# Side-chain swaps in a nanobody against a Staphylococcus saccharolyticus RNA binding protein

The target, an RNA binding protein from Staphylococcus saccharolyticus or possibly one domain of it: MLSGKQMRYLRSLAHKIDPTFHVGKGGMNGNMTKQINEILKNHELVKIHILQNNFDDKNDLAQELASATQSELVQVIGSMIVLYKEVENNKEITLP

The starting binder, a 112-residue nanobody: EVQLVESGGGLVQAGGSLRLSCVASGIISSDEALAWYRQPPGNERDWVATITSQGTFYADSVKGRFTVSRDNAKNTLYLQMNSLEPEDTATYYCWDQRNDIWGQGTLVTVSS

Folding the sequences together gives this model.
Amino acid sequence: MLSGKQMRYLRSLAHKIDPTFHVGKGGMNGNMTKQINEILKNHELVKIHILQNNFDDKNDLAQELASATQSELVQVIGSMIVLYKEVENNKEITLP
Amino acid sequence: EVQLVESGGGLVQAGGSLRLSCVASGIISSDEALAWYRQPPGNERDWVATITSQGTFYADSVKGRFTVSRDNAKNTLYLQMNSLEPEDTATYYCWDQRNDIWGQGTLVTVSS
């Protein structure tokens, strides 16, 4: 579980990154989870853009993605979701 | 509007190589995620590889054999496929993640 200070730090980093992944009208599926998992193995912070408003609740989708990828939900702002997962190799982020 | 057209598919013997191309009919930003998927006959469409601003990523079944790349000047996504196996037989599709647009596909058949 990340501390409040750690979360604020991650959110500041998330501001500087572009979305790596977009979720369109096809919605989330197992292949999408596979892609996100592979990205998280190599990069600890991932930003996802939700392109369609046909999802019931973006917060519910964000929680589902975090659970499916075993990652931490850092931020849900507008149509953007940010996930964090510590990696064993290629560690890029030093948490305060 | 963006359209994607795949090419380069064909019949190849096991152990062989092919390079697939996907040409976009619009401007693709260099930070846009582009992906290859494949659909084996009678099966679901499966993820193969993705190229993003953060790097390239591969499904376990193709790691070490396939390489995804892009040429932004030509608006083209490539998939270099080496050491092909009969299990790689599928229709290969490119996907523009930002616009949620798919190409029409190109058939790859790998004979034993």
């Amino acid at each position: 579980m990340l501390s409040g200070k750690q979360m604020r730090y991650l959110r500041s980093l998330a501001h500087k990154i572009d979305p790596t992944f977009h979720v369109g009208k096809g919605g989330m599926n197992g292949n999408m989870t596979k892609q996100i998992n592979e990205i998280l193995k190599n990069h600890e912070l991932v930003k996802i853009h939700i392109l369609q408003n046909n999802f019931d609740d973006k917060n519910d989708l964000a929680q589902e993605l975090a659970s499916a990828t075993q990652s931490e939900l850092v931020q849900v702002i507008g149509s953007m979701i940010v996930l964090y997962k510590e990696v064993e190799n290629n560690k890029e982020i030093t948490l305060p | 509007e963006v359209q994607l057209v795949e090419s380069g598919g064909g019949l190849v013997q096991a152990g062989g190589s092919l390079r697939l191309s996907c040409v976009a009919s619009g401007i693709i930003s260099s930070d846009e995620a582009l992906a290859w998927y494949r659909q084996p006959p009678g099966n679901e469409r499966d993820w193969v590889a993705t190229i993003t601003s953060q790097g390239t990523f591969y499904a376990d079944s193709v790691k070490g054999r396939f390489t995804v790349s892009r040429d932004n000047a030509k608006n083209t996504l490539y998939l270099q496929m080496n050491s092909l196996e009969p299990e790689d037989t599928a229709t290969y599709y490119c996907w523009d993640q930002r616009n949620d647009i798919w190409g029409q596909g190109t058939l790859v058949t790998v004979s034993s």

The target site combined helical residues, including Asn31, Gln35, Glu38 and Ile39, with strand residues Phe21 and His22 and loop residues Thr20 and His43. The binder met it with CDR2, CDR3 and part of its framework. Residues are numbered sequentially along each chain, without an antibody numbering scheme, and every swap refers to the binder. All structures and binding effects described here were computed, and none was measured.

1. With Q54H in CDR2 and Q97N in CDR3, the variant ranked far better than the start and was carried forward. Binder Gln54 had only grazed target Thr20, whereas His54 hydrogen-bonded to it, packed against it and target His43, and made a backbone hydrogen bond to His43. The shorter Asn97 still lay against target Phe21 and His22, now bonding to the His22 backbone. The pose also shifted, and binder Trp47 gained a hydrogen bond to target Gln35, so neither swap could be credited alone.

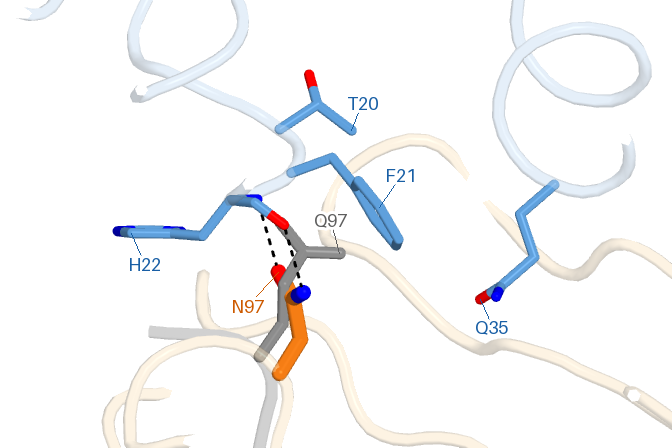
Q97N beside target Thr20, Phe21, His22 and Gln35, with the old side chain gray, the new one orange and target residues blue. Here and below, any dashes link polar atoms that lie close in one sampled model; the description keeps to bonds found in a majority of the models.

2. H54R and R98K increased predicted affinity, and this variant became the best design so far. Binder Arg54 gave up the hydrogen bond to target Thr20 but kept the other contacts, adding hydrogen bonds to target His43 and the Leu45 backbone. Arginine's reach and hydrogen-bond donors plausibly suited this edge of the site. In CDR3, Lys98 rested on target His22 as arginine had.

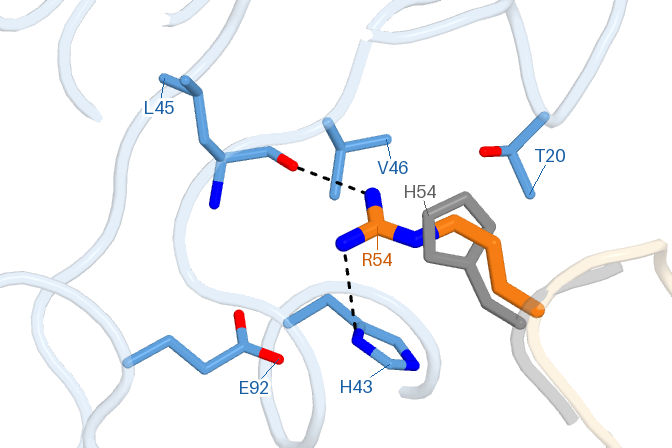
H54R with target Thr20, His43, Leu45, Val46 and Glu92.

3. The variant carrying R54F and K98R ranked worse. Binder Phe54 still packed against target Thr20 and His43, but the hydrogen bonds from this position disappeared, and binder Phe57 lost touch with target Asn42. Arg98 kept the contact with target His22. An apolar ring may have been a poor substitute for polar contacts.

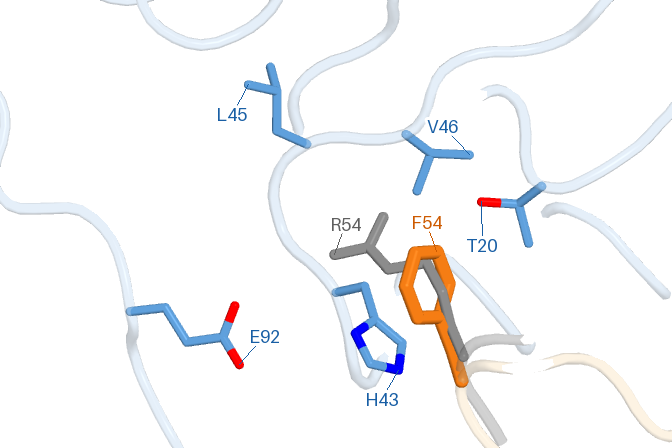
R54F near target Thr20, His43, Leu45, Val46 and Glu92.

4. T52L and Y58F, both in CDR2, were inferior by the score. The larger binder Leu52 reached target Ile39 as well as Thr20, while Phe58, like tyrosine, only brushed target Glu38. Binder Ala33 gained packing on target Phe21, and binder Arg54 traded packing on Thr20 for a hydrogen bond. Added hydrophobic contact was evidently not enough.

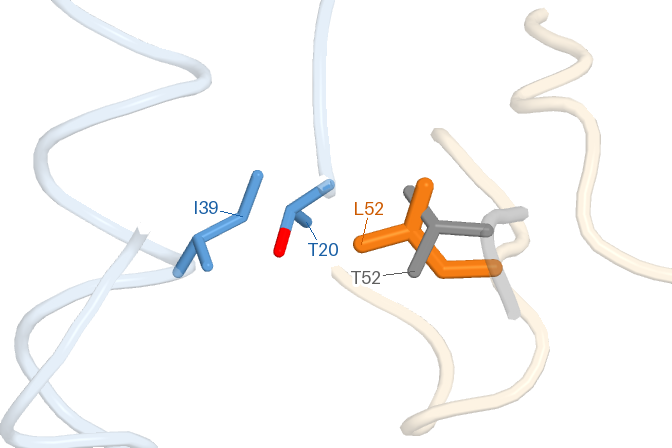
T52L with target Thr20 and Ile39.

5. Combining A33T in CDR1 with F57R in CDR2 gave a far worse ranking, and no reliable pose emerged. Binder Ala33 had lightly touched target Thr20 and Phe21, and binder Phe57 had covered target Glu38, Ile39, Asn42 and His43. Losing that flat ring or crowding position 33 could each have contributed.

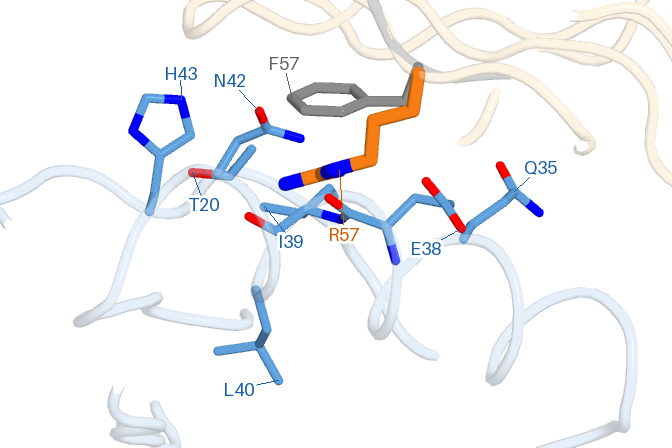
F57R, overlaid on the earlier design's pose, among target Thr20, Gln35, Glu38, Ile39, Asn42 and His43.

6. Predicted affinity decreased sharply with A33R and Y58W, and the binder could not be placed with confidence. Both swaps enlarged residues that had made only slight contact, Ala33 with target Thr20 and Phe21 and Tyr58 with target Glu38. Slight contact need not mean spare room.

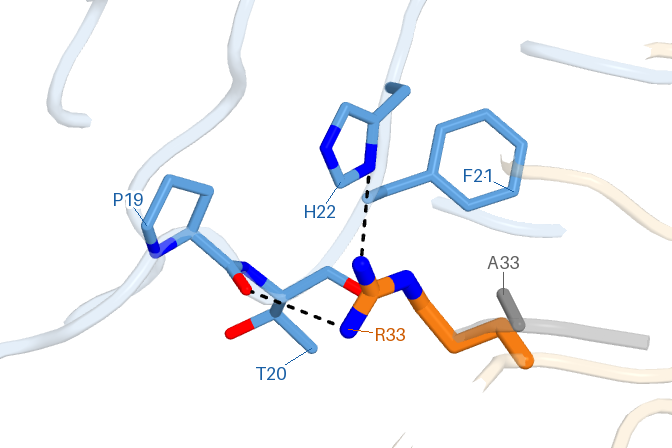
A33R near target Pro19, Thr20, Phe21 and His22.

7. Y58F together with K98R left the ranking about level, and the best design so far was retained. Binder position 58 still skimmed target Glu38, and position 98 still lay on target His22. Both conservative swaps seemed tolerated, which hinted, without proof, that their partner swaps had mattered more in variants 3 and 4.

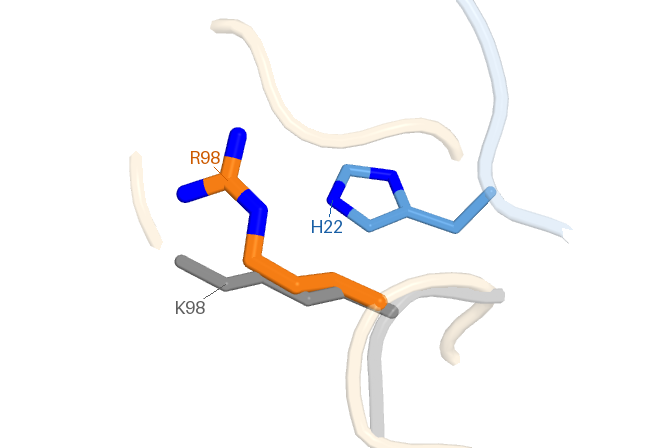
K98R beside target His22.

8. F57N with K98T was far inferior by the score and yielded no dependable pose. Small polar residues replaced the binder's ring over target Ile39 and its neighbors, and the long side chain against target His22. Reduced surface coverage was a possible cause at either position.

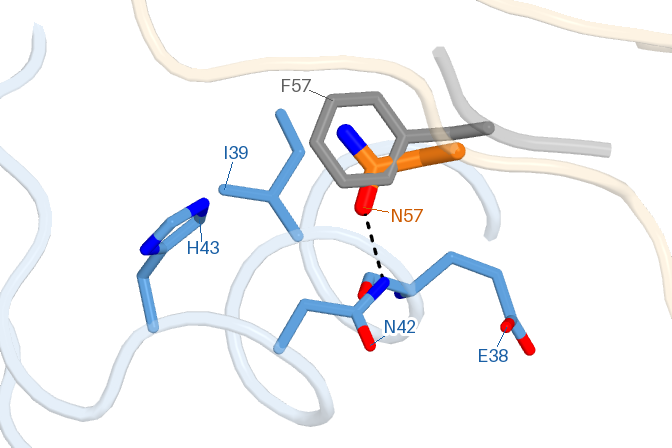
F57N with target Glu38, Ile39, Asn42 and His43.

9. The R54S and N97H variant ranked far worse, with its placement uncertain. Serine lacked the reach that had taken binder Arg54 to the target Leu45 backbone. Histidine put a ring where the compact Asn97 had bonded to the target His22 backbone. Either might have unsettled the interface.

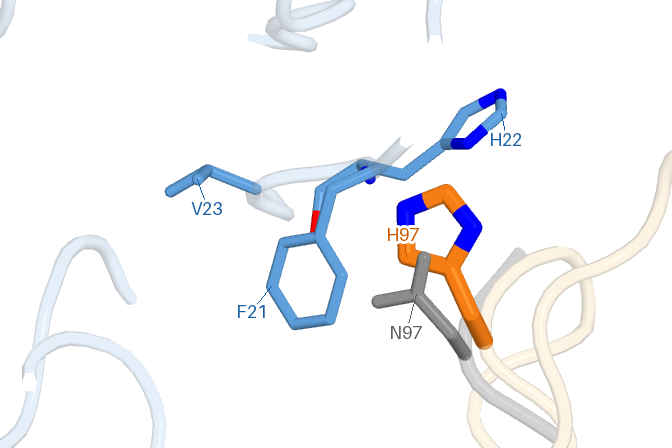
N97H, overlaid on the earlier design's pose, by target Phe21, His22 and Val23.

10. A33E and K98E brought a large decrease in predicted affinity and left no credible pose. One added a carboxylate near target Thr20 and Phe21, and the other reversed the charge beside target His22. Partly burying such charges may have been costly.

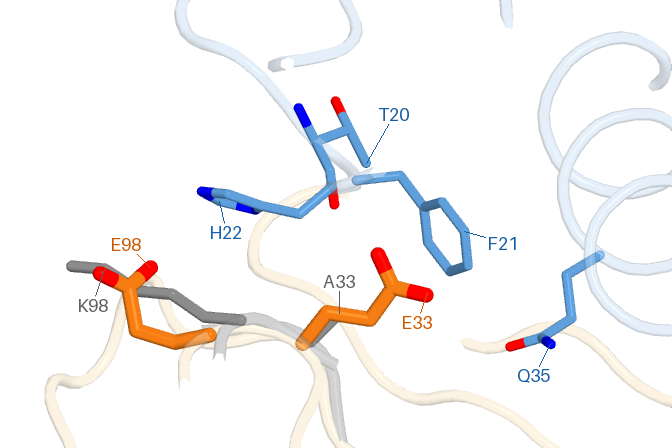
A33E and K98E, overlaid on the earlier design's pose, with target Thr20, Phe21, His22 and Gln35.

11. With R54D and F57L, the variant ranked far worse and found no trustworthy docking position. Aspartate could not supply the side-chain donors of binder Arg54 near target His43 and Leu45. Leucine kept position 57 hydrophobic but offered no flat face to the target helix. Their effects could not be separated.

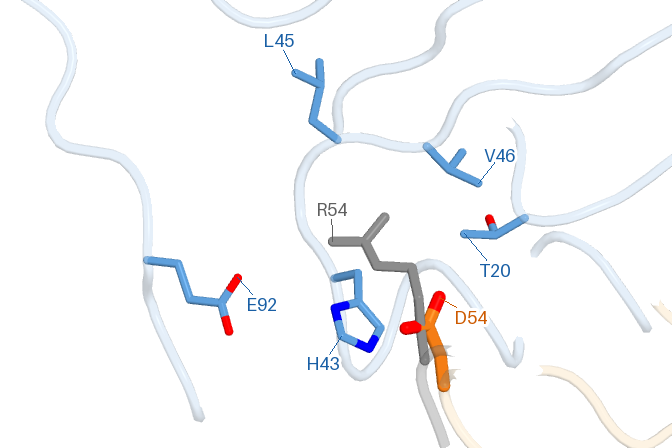
R54D near target Thr20, His43, Leu45, Val46 and Glu92.

12. T52V plus Y58D proved inferior by the score. Binder Val52 packed on target Thr20 as threonine had, and Asp58 stayed marginal to target Glu38, although it brought like charges together. Binder Arg54 lost its packing on Thr20, while binder Lys63 drew away from the similarly charged target Lys41. These mixed changes did not clearly explain the result.

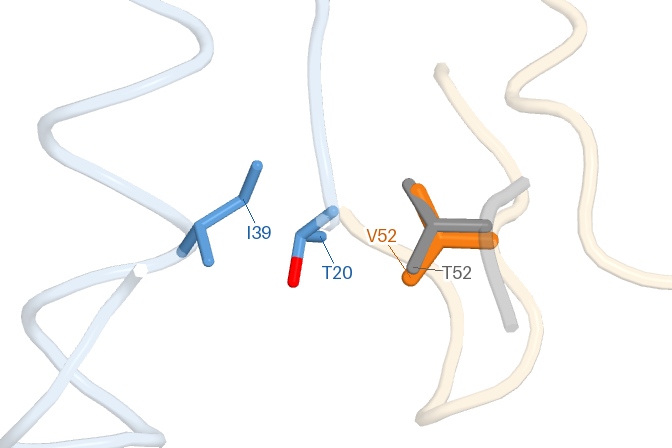
T52V with target Thr20 and Ile39.

13. Predicted affinity decreased greatly for T50F and R54S. In CDR2, Phe50 packed against target Gln35, Glu38 and Ile39, replacing threonine's hydrogen bond to Gln35. Ser54 retained only packing and a backbone hydrogen bond with target His43. Binder Trp47 lost its bond to Gln35 and its packing on target Asn31, and binder Thr52 left target Thr20. A new salt bridge from binder Asp46 to target Lys34 apparently could not offset these losses.

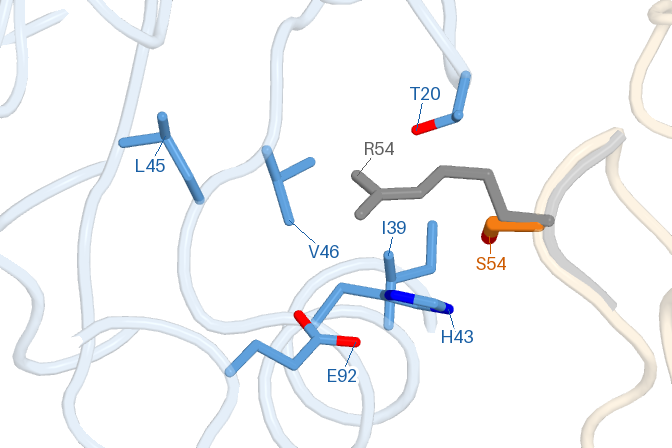
R54S among target Thr20, Ile39, His43, Leu45, Val46 and Glu92.

14. N97Q and K98R, which restored the starting CDR3, ranked far worse. Both residues kept their contacts, Gln97 with target Phe21 and His22 and Arg98 with His22, but binder Trp95 no longer packed on target Met32. Since K98R had seemed tolerated in variant 7, glutamine's extra length may have disturbed the loop, though it was not tested alone.

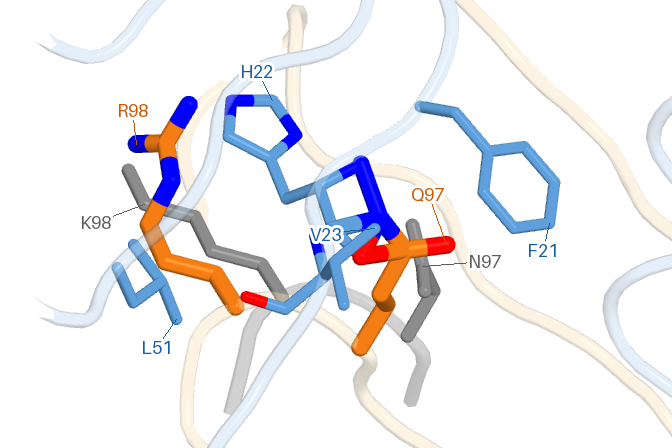
N97Q and K98R with target Phe21, His22, Val23 and Leu51.

15. The pairing of A33E with F57W was far inferior by the score and gave no reliable pose. Tryptophan kept an aromatic ring at the binder position facing target Ile39 and His43, but a larger one. Because A33E had also appeared in the poorly ranked variant 10, this said little about tryptophan itself.

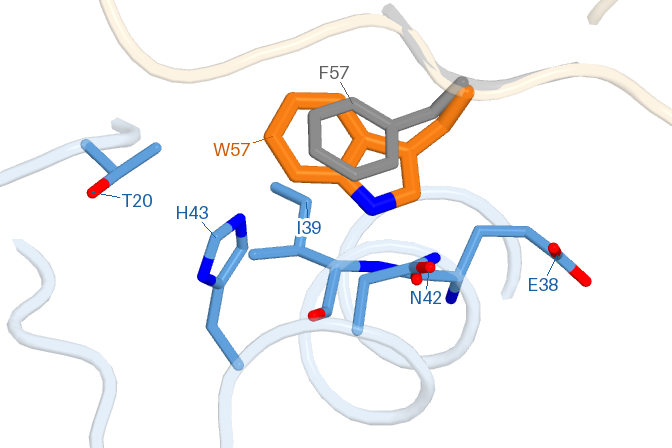
F57W, overlaid on the earlier design's pose, with target Thr20, Glu38, Ile39, Asn42 and His43.

16. After R54N and W95R, predicted affinity decreased steeply and the pose became uncertain. In CDR3, Trp95 had lain against target Phe21 and Met32, a hydrophobic patch probably ill suited to arginine. Asparagine also shortened the binder's reach toward target Leu45.

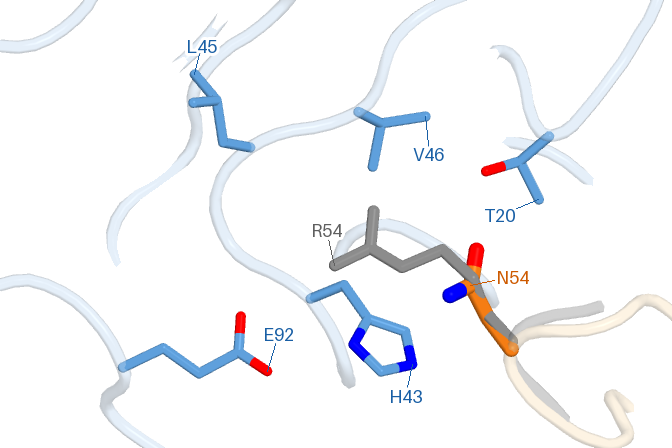
R54N, overlaid on the earlier design's pose, near target Thr20, His43, Leu45, Val46 and Glu92.

17. F57I with N97G ranked worse. Binder Ile57 held on to target Glu38, Ile39 and Asn42 but not His43, and Gly97 left target Phe21 and His22, only brushing Pro19. The pose shifted, and binder Tyr37 and Arg45 lost their hold on target Asn31, Tyr37 also losing Gln35. New hydrogen bonds linked binder Ala33, Tyr37 and Asp46 to target Asp18, His22 and Gln35, respectively, but apparently did not compensate.

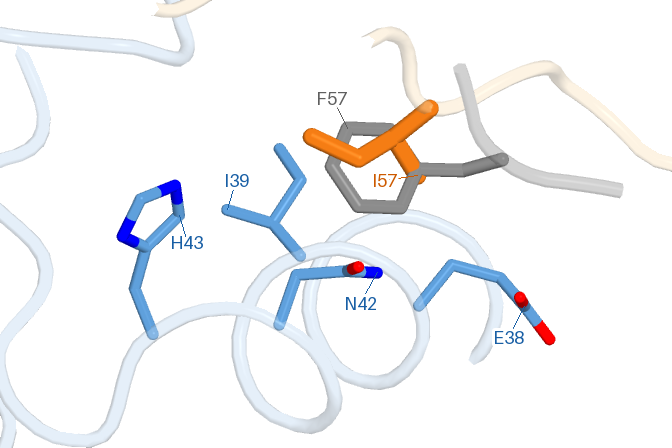
F57I with target Glu38, Ile39, Asn42 and His43.

18. For T52S and R54Y, predicted affinity decreased. Binder Ser52 made no lasting contact, although binder Ser53 took up target Thr20 and binder Ala33 met target Phe21. Tyr54 packed on target Ile39, His43 and Val46, kept the backbone bond to His43 and bonded to the target Lys47 backbone. Binder Phe57 meanwhile lost target Asn42 and His43, and binder Trp95 lost Phe21, so the new contacts may have come at the expense of existing ones.

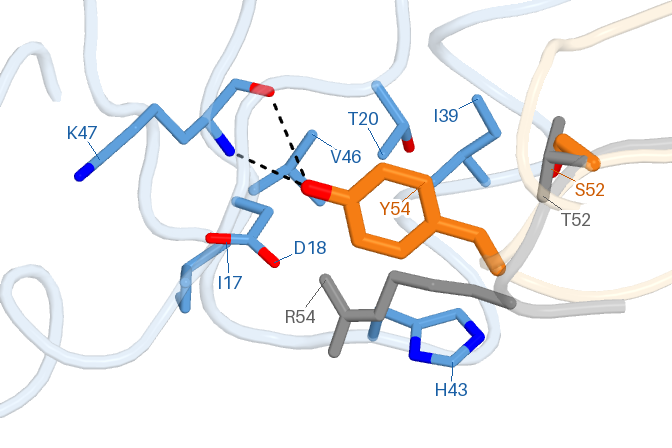
R54Y and T52S among target Asp18, Thr20, Ile39, His43, Val46 and Lys47.

The best design overall was variant 2, which ranked far better than the start and had a confidently predicted interface. It differed from the start by Q54R, Q97N and R98K.

Its sequence: EVQLVESGGGLVQAGGSLRLSCVASGIISSDEALAWYRQPPGNERDWVATITSRGTFYADSVKGRFTVSRDNAKNTLYLQMNSLEPEDTATYYCWDNKNDIWGQGTLVTVSS

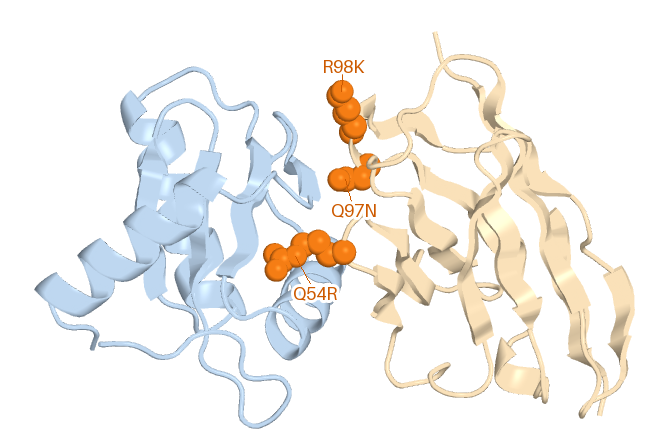
The final complex, with the target pale blue, the binder pale orange and side chains that differ from the start as orange spheres.

Because swaps always came in pairs, the preferences at single positions remain inferences. The predictions favored a long hydrogen-bond donor, arginine, at binder position 54, facing target Thr20, His43 and the Leu45 backbone. Against target Phe21 and His22 they favored a compact amide, Asn97, beside lysine or arginine at 98. Binder Phe57 provided aromatic cover for target Glu38, Ile39, Asn42 and His43, as binder Trp95 did for target Phe21 and Met32.

The favored pose also held target Asn31 and Gln35 through the binder's framework residues Tyr37, Arg45 and Trp47, with binder Thr50 bonding to Gln35 and binder Lys63 forming a salt bridge to target Glu38. On the binder, the predictions supported keeping alanine at 33, threonine at 50 and 52, and tyrosine or phenylalanine at 58. They weighed against acidic residues at 33, 54, 58 and 98, short or apolar side chains at 54, and added bulk that gained new contacts while displacing established ones.